# Designing a minibinder against LprB

Our target was LprB, a lipoprotein from the Nocardiaceae, and the sequence we used may represent just one domain of it.

Here is the target: MKRVALVITAVAALLAGCGSSDTDAADTSTEATPTTTGAYEPGPFFGECGSITDAEVQTAFGAGPFGQITRNSVGCQWETVGFGGPGVSFSWYRGSPIGRERAGSELIGRPAKDIEIDGNPGFEAEQGALCEIGVQFGDDFFHWSITYSDSPAARPPCDVGNELATLTVERKQ

And here is the starting design, a helical minibinder of 80 residues: DEEIERLRREAIEEYRRRARDGDPREVARELLKRFRRVVEERVEEEDDEEVIDAAWEQVGRLYDKLRFLVHIKGDERAEQ

This is the structural model for those sequences.
């Protein structure tokens, strides 16, 4: 009963989070621009796939060979069992508030906590065999997601997420 | 449950088909809402808390996948 009510709310949060481009329009109509203190503050370029190679992701994840890899200029995803299976993803969000992504994680039942990597604020959200790590740089952030399918994850998922996120921060341009 | 996992994968396939010509965010919202209702109906028949938690985890997995797909689709259009 209680869990059903909480999950129903998460749909609205996902749409708000997925609508990063619409956030600018809503921000303009909702408030006197708390995130637009004049100019967009870009973060660095984090490199293709957060500067992490396929072999490095495979080693860090430690489970089955990846069967499907999706990549473009702002995101990469490695999957072991095809669509929506166990895997890893990296996402680069430009001009989007990290707090919206954190709120989405909390609304789908993943408690988030504050973290810091090399002085950069972020969040870690963990539930079962899943982990999300977000790290903020100016008005940008990157996001790592780690998903294992089975109870015995090959590694603790947030250990993997923190390892990959730390490397991305170290390797940023 | 294998059936719930299959339905999650089918939702992702439907996203790929519909998001080519439609609004990716709107398609993802519709698919997530539909899948969540399927899970809600299944957990109402279940008393085992671990099975209930595993079913709700599937909603989170669909959320994660669709969030990623919408994200990369938006970039492809903006880079044109």
């Amino acid at each position: 009963m209680k869990r059903v009510a909480l999950v129903i709310t998460a749909v609205a949060a996902l749409l708000a989070g997925c609508g990063s481009s619409d956030t600018d329009a809503a921000d303009t109509s909702t408030e006197a621009t708390p995130t637009t203190t004049g100019a967009y503050e870009p973060g660095p370029f984090f490199g293709e796939c957060g500067s992490i190679t396929d072999a490095e992701v495979q080693t860090a994840f430690g489970a089955g060979p990846f069967g499907q890899i999706t990549r473009n200029s702002v995101g990469c995803q490695w999957e072991t069992v095809g669509f929506g299976g166990p895997g890893v993803s990296f996402s680069w969000y430009r001009g989007s508030p990290i707090g919206r992504e954190r709120a989405g994680s909390e609304l789908i039942g993943r408690p988030a906590k504050d973290i810091e990597i090399d002085g950069n604020p972020g969040f870690e959200a963990e539930q079962g065999a899943l982990c999300e790590i977000g790290v903020q740089f100016g008005d940008d952030f990157f996001h790592w997601s780690i998903t294992y399918s089975d109870s015995p994850a090959a590694r603790p998922p947030c250990d993997v997420g923190n390892e990959l996120a730390t490397l991305t921060v170290e390797r940023k341009q | 449950d294998e059936e719930i996992e299959r339905l999650r994968r089918e939702a992702i396939e439907e996203y790929r088909r519909r998001a080519r010509d439609g609004d990716p965010r709107e398609v993802a919202r519709e698919l997530l809402k539909r899948f969540r209702r399927v899970v809600e109906e299944r957990v109402e028949e279940e008393d085992d808390e671990e099975v209930i938690d595993a079913a709700w985890e599937q909603v989170g997995r669909l959320y994660d996948k669709l969030r990623f797909l919408v994200h990369i689709k938006g970039d492809e259009r903006a880079e044109q």

The site was built around a set of target strands, bordered by loops carrying N72 to V74 and F83, a helix carrying E101 and I108, and a hydrophobic N-terminal stretch. The binder's first helix met the F83 loop, its second met the N-terminal stretch, and its third lay across the strands.

Keep in mind that every structure and binding outcome here came from computation, and none was measured. A script chose the changes, and each mutant was made from and compared with the best design so far, which I'll call the reference.

## The N-terminal stretch and the F83 loop

We began with R to Y at position 29, and predicted binding was weaker. In the binder's second helix, the arginine had rested against target V11 and L15. Its flexible chain may have suited that surface better than a rigid ring, but the mutant could not be placed reliably, so we have no new contacts to check.

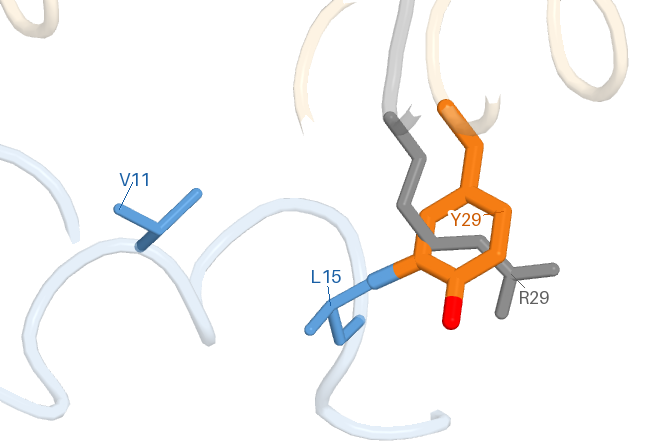
R to Y at position 29 is shown with the old side chain in gray, the new one in orange, and target V11 and L15 in blue. Only one of the repeated predictions is pictured each time, with dashes for its possible hydrogen bonds; the description keeps to bonds found in a majority of the models.

The next mutant combined R to A at position 8, Y to F at position 63 and R to L at position 67. Predicted binding was about the same, so we kept the reference. In the first helix, position 8 lost its hydrogen bond to the backbone of target G84. In the third, position 63 moved from target L14 and I108 to Q77, F83 and S89, while position 67 traded a salt bridge with target E101 and a hydrogen bond to H143 for contact with F83 and T147. This was a different pose, in which new packing perhaps offset the lost polar bonds.

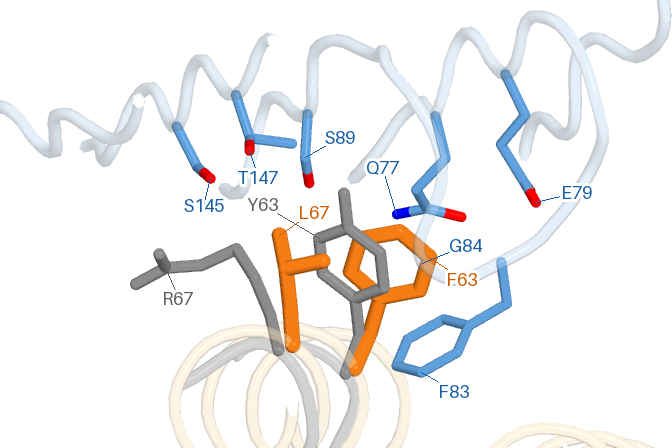
R to L at position 67 and Y to F at position 63 appear near target Q77, F83, S89 and T147, with the old binder laid onto the new pose.

With E to Q at position 13, the prediction hardly moved, and the change was not kept. The glutamate, in the first helix, had leaned on target F83, and the glutamine only grazed it. Apparently neither that contact nor the charge counted for much.

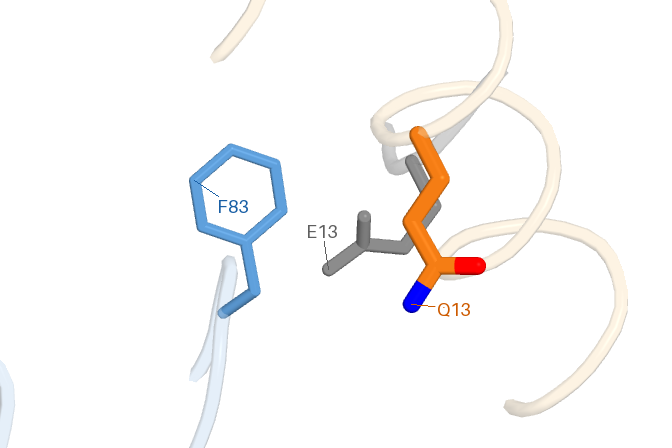
E to Q at position 13 is shown beside target F83.

## The loop from N72 to V74

Toward the end of the third helix, I to S at position 72 was disfavored by the calculation. Isoleucine had packed against target N72 and hydrogen-bonded to it through the backbone. Serine kept a hydrogen bond but lost the packing. Binder F68 and H71 also lost contacts, although K65 and L69 gained some at the target's F83 loop. The larger side chain may have helped seat this end of the helix.

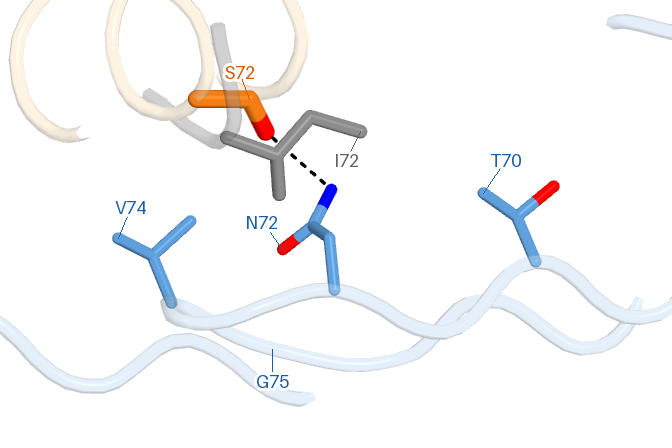
I to S at position 72 is shown with target T70, N72, V74 and G75.

Further along, E to Q at position 79 made predicted binding stronger, and this mutant became the reference. Both side chains hydrogen-bonded to target S73, and binder K65 gained a contact with target G84. An amide can preserve such a bond without the cost of drawing a charge out of water, which is one possible explanation.

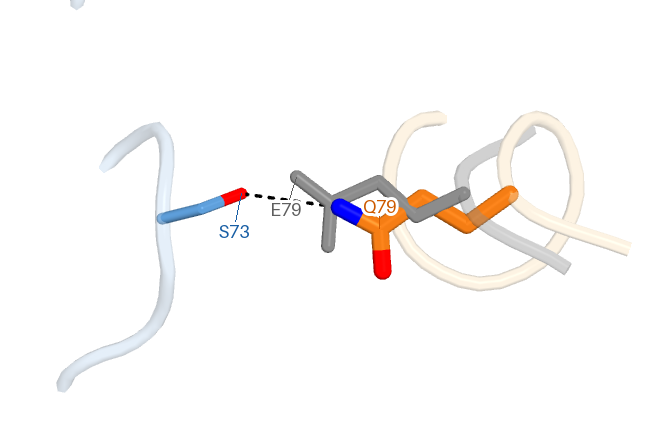
E to Q at binder position 79 appears next to target S73.

## The strands and the neighboring F83 loop

Then came F to L at position 68, and predicted binding was much weaker. From the third helix, the phenylalanine had covered target T70, G75, C76 and Q77. Leucine touched target F83 instead, the pose shifted, and hydrogen bonds to target Q77 and R110 disappeared. Glycine leaves a strand's backbone exposed, and a flat ring probably covered that patch better than a shorter, branched side chain could.

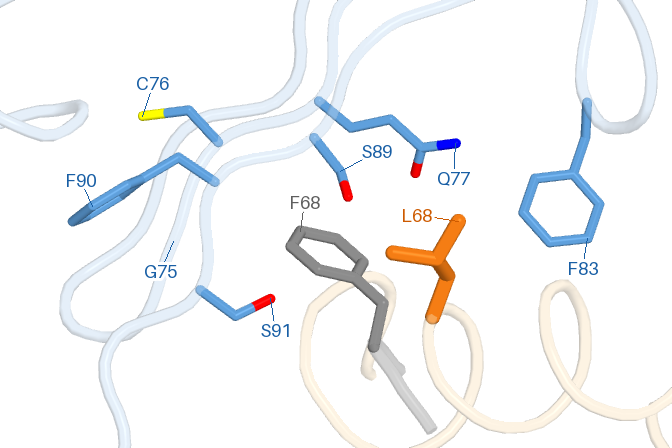
F to L at position 68 is shown among target residues including G75, C76, Q77 and F83.

In the first helix, I to E at position 12 was strongly disfavored. Both residues touched target F83, but the pose shifted, and binder E13 and K65 lost contacts with that loop. The likely problem was putting a carboxylate, which prefers water, against a nonpolar ring.

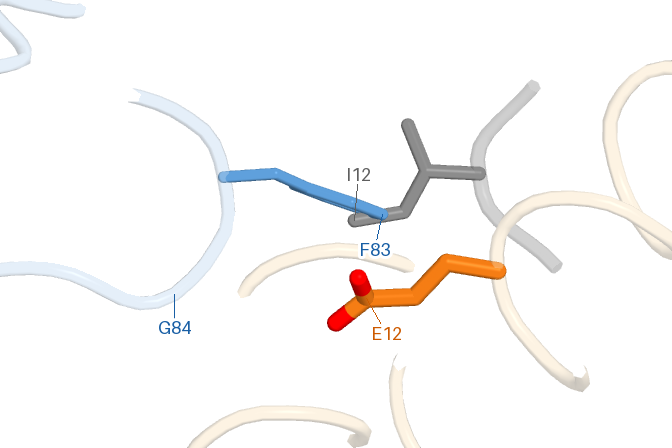
I to E at position 12 appears with target F83 and G84.

One turn away, R to E at position 8 also left predicted binding far weaker. In the reference, arginine had hydrogen-bonded to the backbone of target F83 and G84. Glutamate made no lasting contact, and the binder adopted another pose. Either the lost bonds or a negative charge near backbone carbonyls could have contributed, though alanine had been tolerated here alongside other changes.

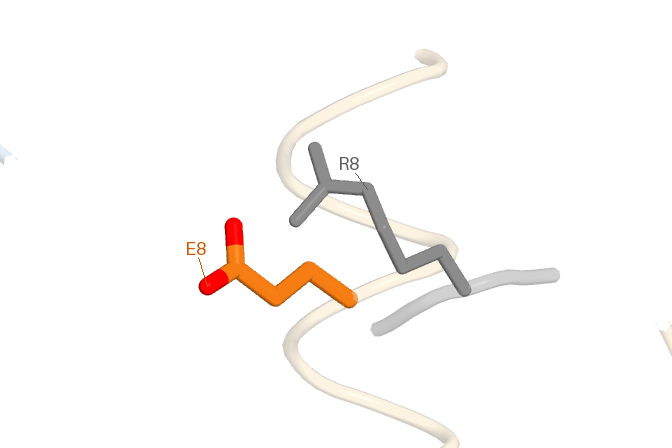
R to E at position 8 is shown with the old binder laid onto the new pose and no target residue near enough to draw.

## The binder's second helix and the target's strands

We next had R to H at position 25, D to T at position 53 and F to K at position 68. The calculation strongly disfavored the combination and gave no dependable pose. Binder R25, in the second helix, and D53, in the third, had made no consistent target contact. That makes the lost ring at position 68 a natural suspect, but this mutant could not separate the three changes.

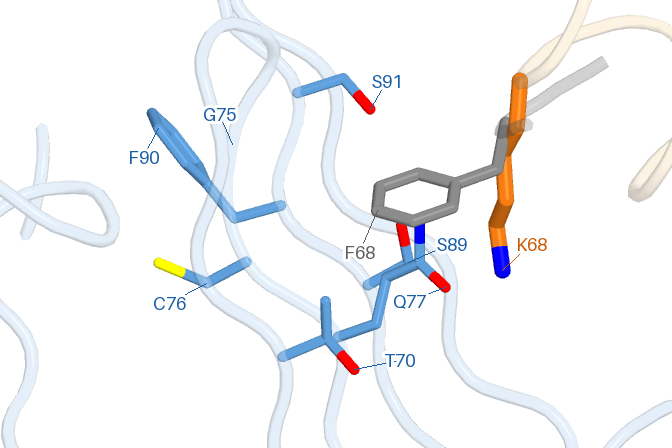
F to K at position 68 is shown with target strand residues including T70, G75, C76 and Q77.

On its own, A to N at position 28 weakened predicted binding sharply. This second-helix alanine had no regular partner on the target, and the mutant's placement was uncertain, so the contacts don't explain the result.

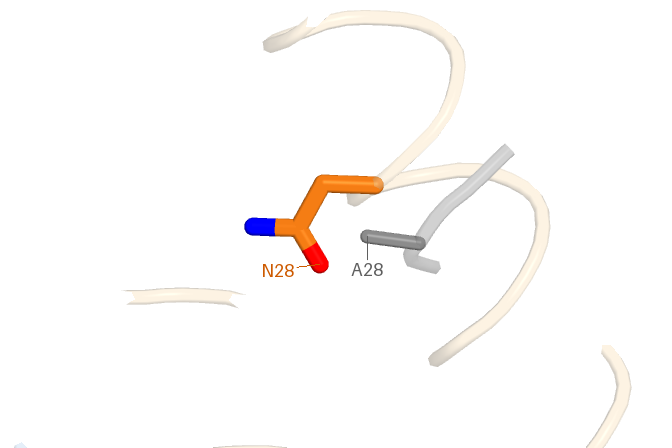
A to N at position 28 is shown, with no target residue close enough to include.

R to Y at position 25 was heavily disfavored as well. Again, a residue without a stable target contact was replaced, and no trustworthy pose emerged. A bulky ring may have fitted poorly here, but that is a guess. Notice that it gives us another reason not to blame the preceding triple mutant on position 68 alone.

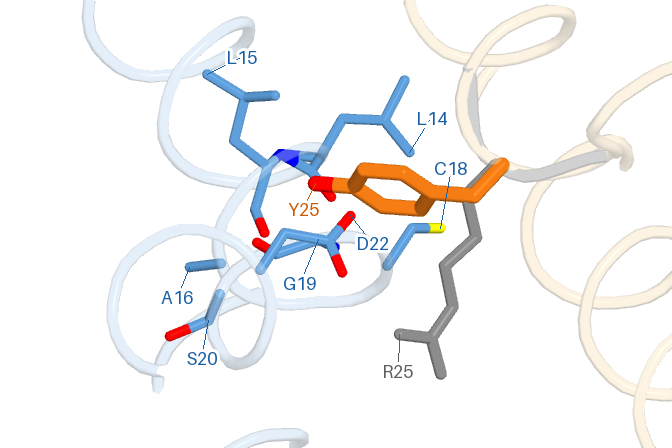
R to Y at position 25 appears near target L15, C18 and S20, with the mutant laid onto the reference pose.

Another mutant brought together E to D at position 13, R to K at position 67 and F to R at position 68. Its predicted binding was much weaker. Binder D13 no longer reached target F83, and K67 kept the salt bridge to target E101 but lost the one the reference made to E132. Binder R68 left the phenylalanine's patch for target S145, while its backbone bonded to target Q77. The shifted pose added a salt bridge from binder R16 to target E79, but the gains evidently did not cover the losses.

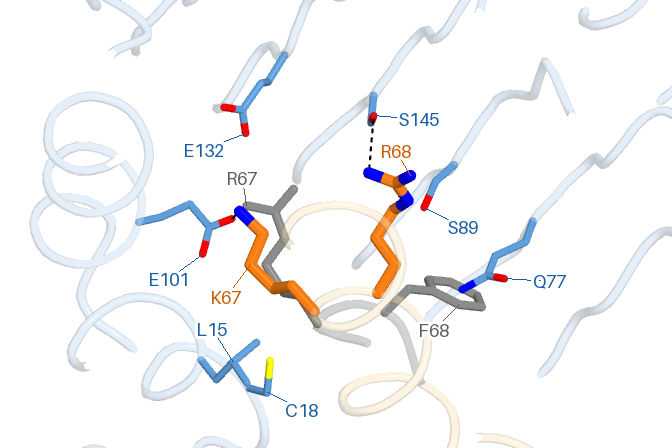
F to R at position 68 and R to K at position 67 are shown with target Q77, E101, E132 and S145.

Back in the second helix, A to Y at position 28 was strongly disfavored. Neither residue held a contact with the target, yet the pose moved and binder E13 came away from target F83. I would infer an indirect effect, perhaps crowding within the binder.

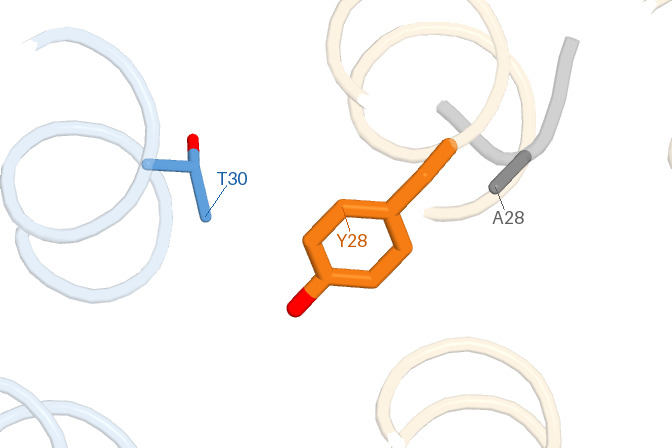
A to Y at position 28 appears with target T30.

With E to L at position 5, R to E at position 61 and F to Y at position 68, predicted binding fell a long way. Position 5, in the first helix, went from no regular contact to brushing target D150. Position 61, in the third, exchanged several glancing contacts for a hydrogen bond to target T147. The tyrosine still lay on target G75 and Q77 and bonded to the backbone of C76, but the pose shifted and binder K65 lost its bond to target Q77. Satisfying the new polar groups may have pulled the helix out of place, though no single change can be blamed.

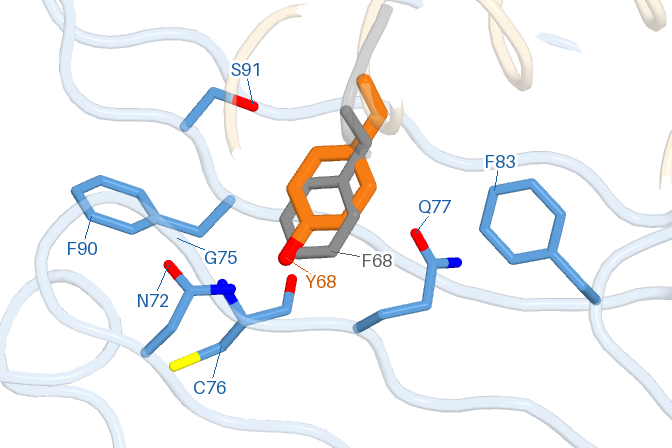
F to Y at position 68 is shown among target residues including G75, C76 and Q77.

## The flanking loops and the N-terminal stretch

R to Q at position 8 was favored by the calculation and gave us a new reference. Glutamine surrendered the arginine's bonds to the backbone of target F83 and G84 and found no steady replacement. As the pose shifted, binder I12 left target F83, and K65 and I72 lost interactions too, but W56, E57 and R61 engaged target Q127, A129 and L130, respectively. Those gains may have outweighed the losses. It also suggests that glutamate's trouble here had been its charge more than the missing bonds.

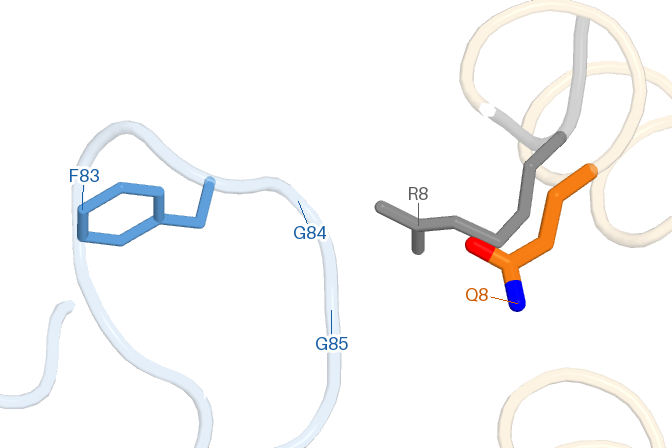
R to Q at position 8 appears beside target F83, G84 and G85.

On that reference, A to V at position 28 made predicted binding far weaker. The alanine had just grazed target L14, and the valine mutant had no reliable pose. Polar, aromatic and branched replacements had now all been disfavored. All are larger than alanine and less inclined to form a helix, and either property could have mattered.

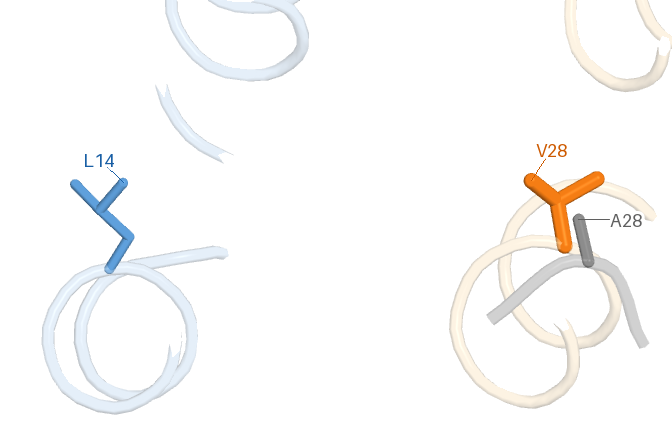
A to V at position 28 is shown with target L14.

Then we had Q to R at position 8, R to E at position 25 and D to Q at position 75. Predicted binding was stronger, and all three were kept. Binder R8 regained its bond to the backbone of target G84, and E25 hydrogen-bonded to target S20, where the arginine had lacked a partner. In the third helix, Q75 retained the aspartate's contacts with target S73 and V74 but gave up its salt bridge to R94. The pose shifted, bringing binder I12, R16 and K65 against target F83. Holding that loop while still engaging target Q127 to L130 plausibly helped, but the credit belongs to the combination.

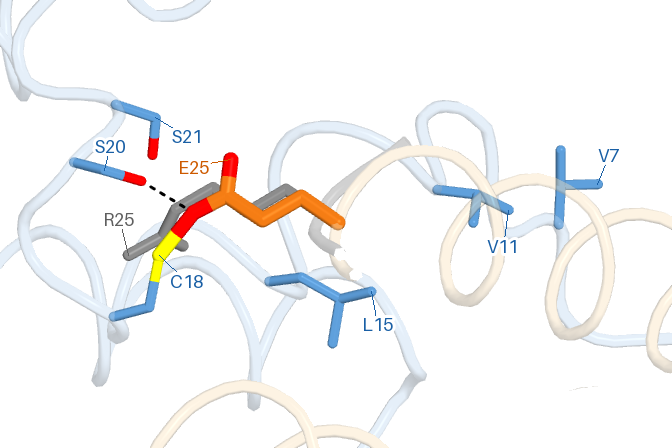
R to E at position 25 is shown with target residues including L15, C18, S20 and S21.

## The interface as a whole

That mutant was the best overall, with predicted binding far stronger than at the start. Because position 8 had returned to arginine, its net changes were R to E at position 25, D to Q at position 75 and E to Q at position 79.

Here is its sequence: DEEIERLRREAIEEYRRRARDGDPEEVARELLKRFRRVVEERVEEEDDEEVIDAAWEQVGRLYDKLRFLVHIKGQERAQQ

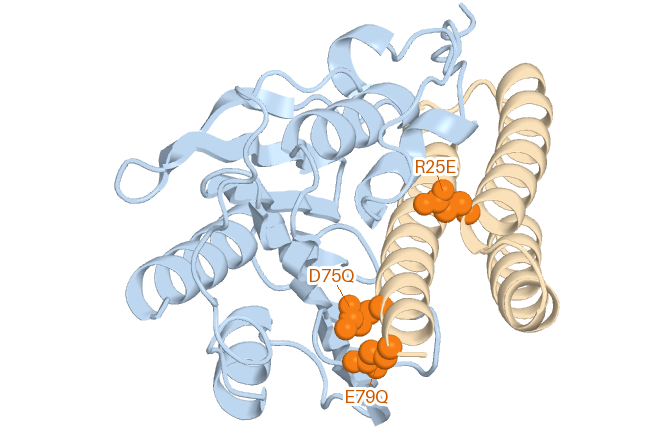
The whole final complex is shown with the target in pale blue, the binder in pale orange, and side chains that differ from the start as orange spheres.

So what did this target want from a binder? The predictions favored a helix across its strands, with phenylalanine at position 68 over target G75 to Q77 and a bulky hydrophobic residue at position 72 against target N72. Around these, binder D64, K65 and R67 paired with target R110, E79 and E101, while R61 and H71 bonded to the target's backbone, although none of those five was changed alone. Neutral glutamine was preferred to glutamate at binder position 79, whereas Q75 and E25 were favored only in combination.

On the flanks, the predictions favored nonpolar isoleucine at position 12 by target F83, arginine or glutamine at position 8, small alanine at position 28 and arginine at position 29. They argued against glutamate at positions 8 and 12, tyrosine at positions 25 and 29, serine at position 72, enlarging position 28, and every mutant that replaced the binder's F68.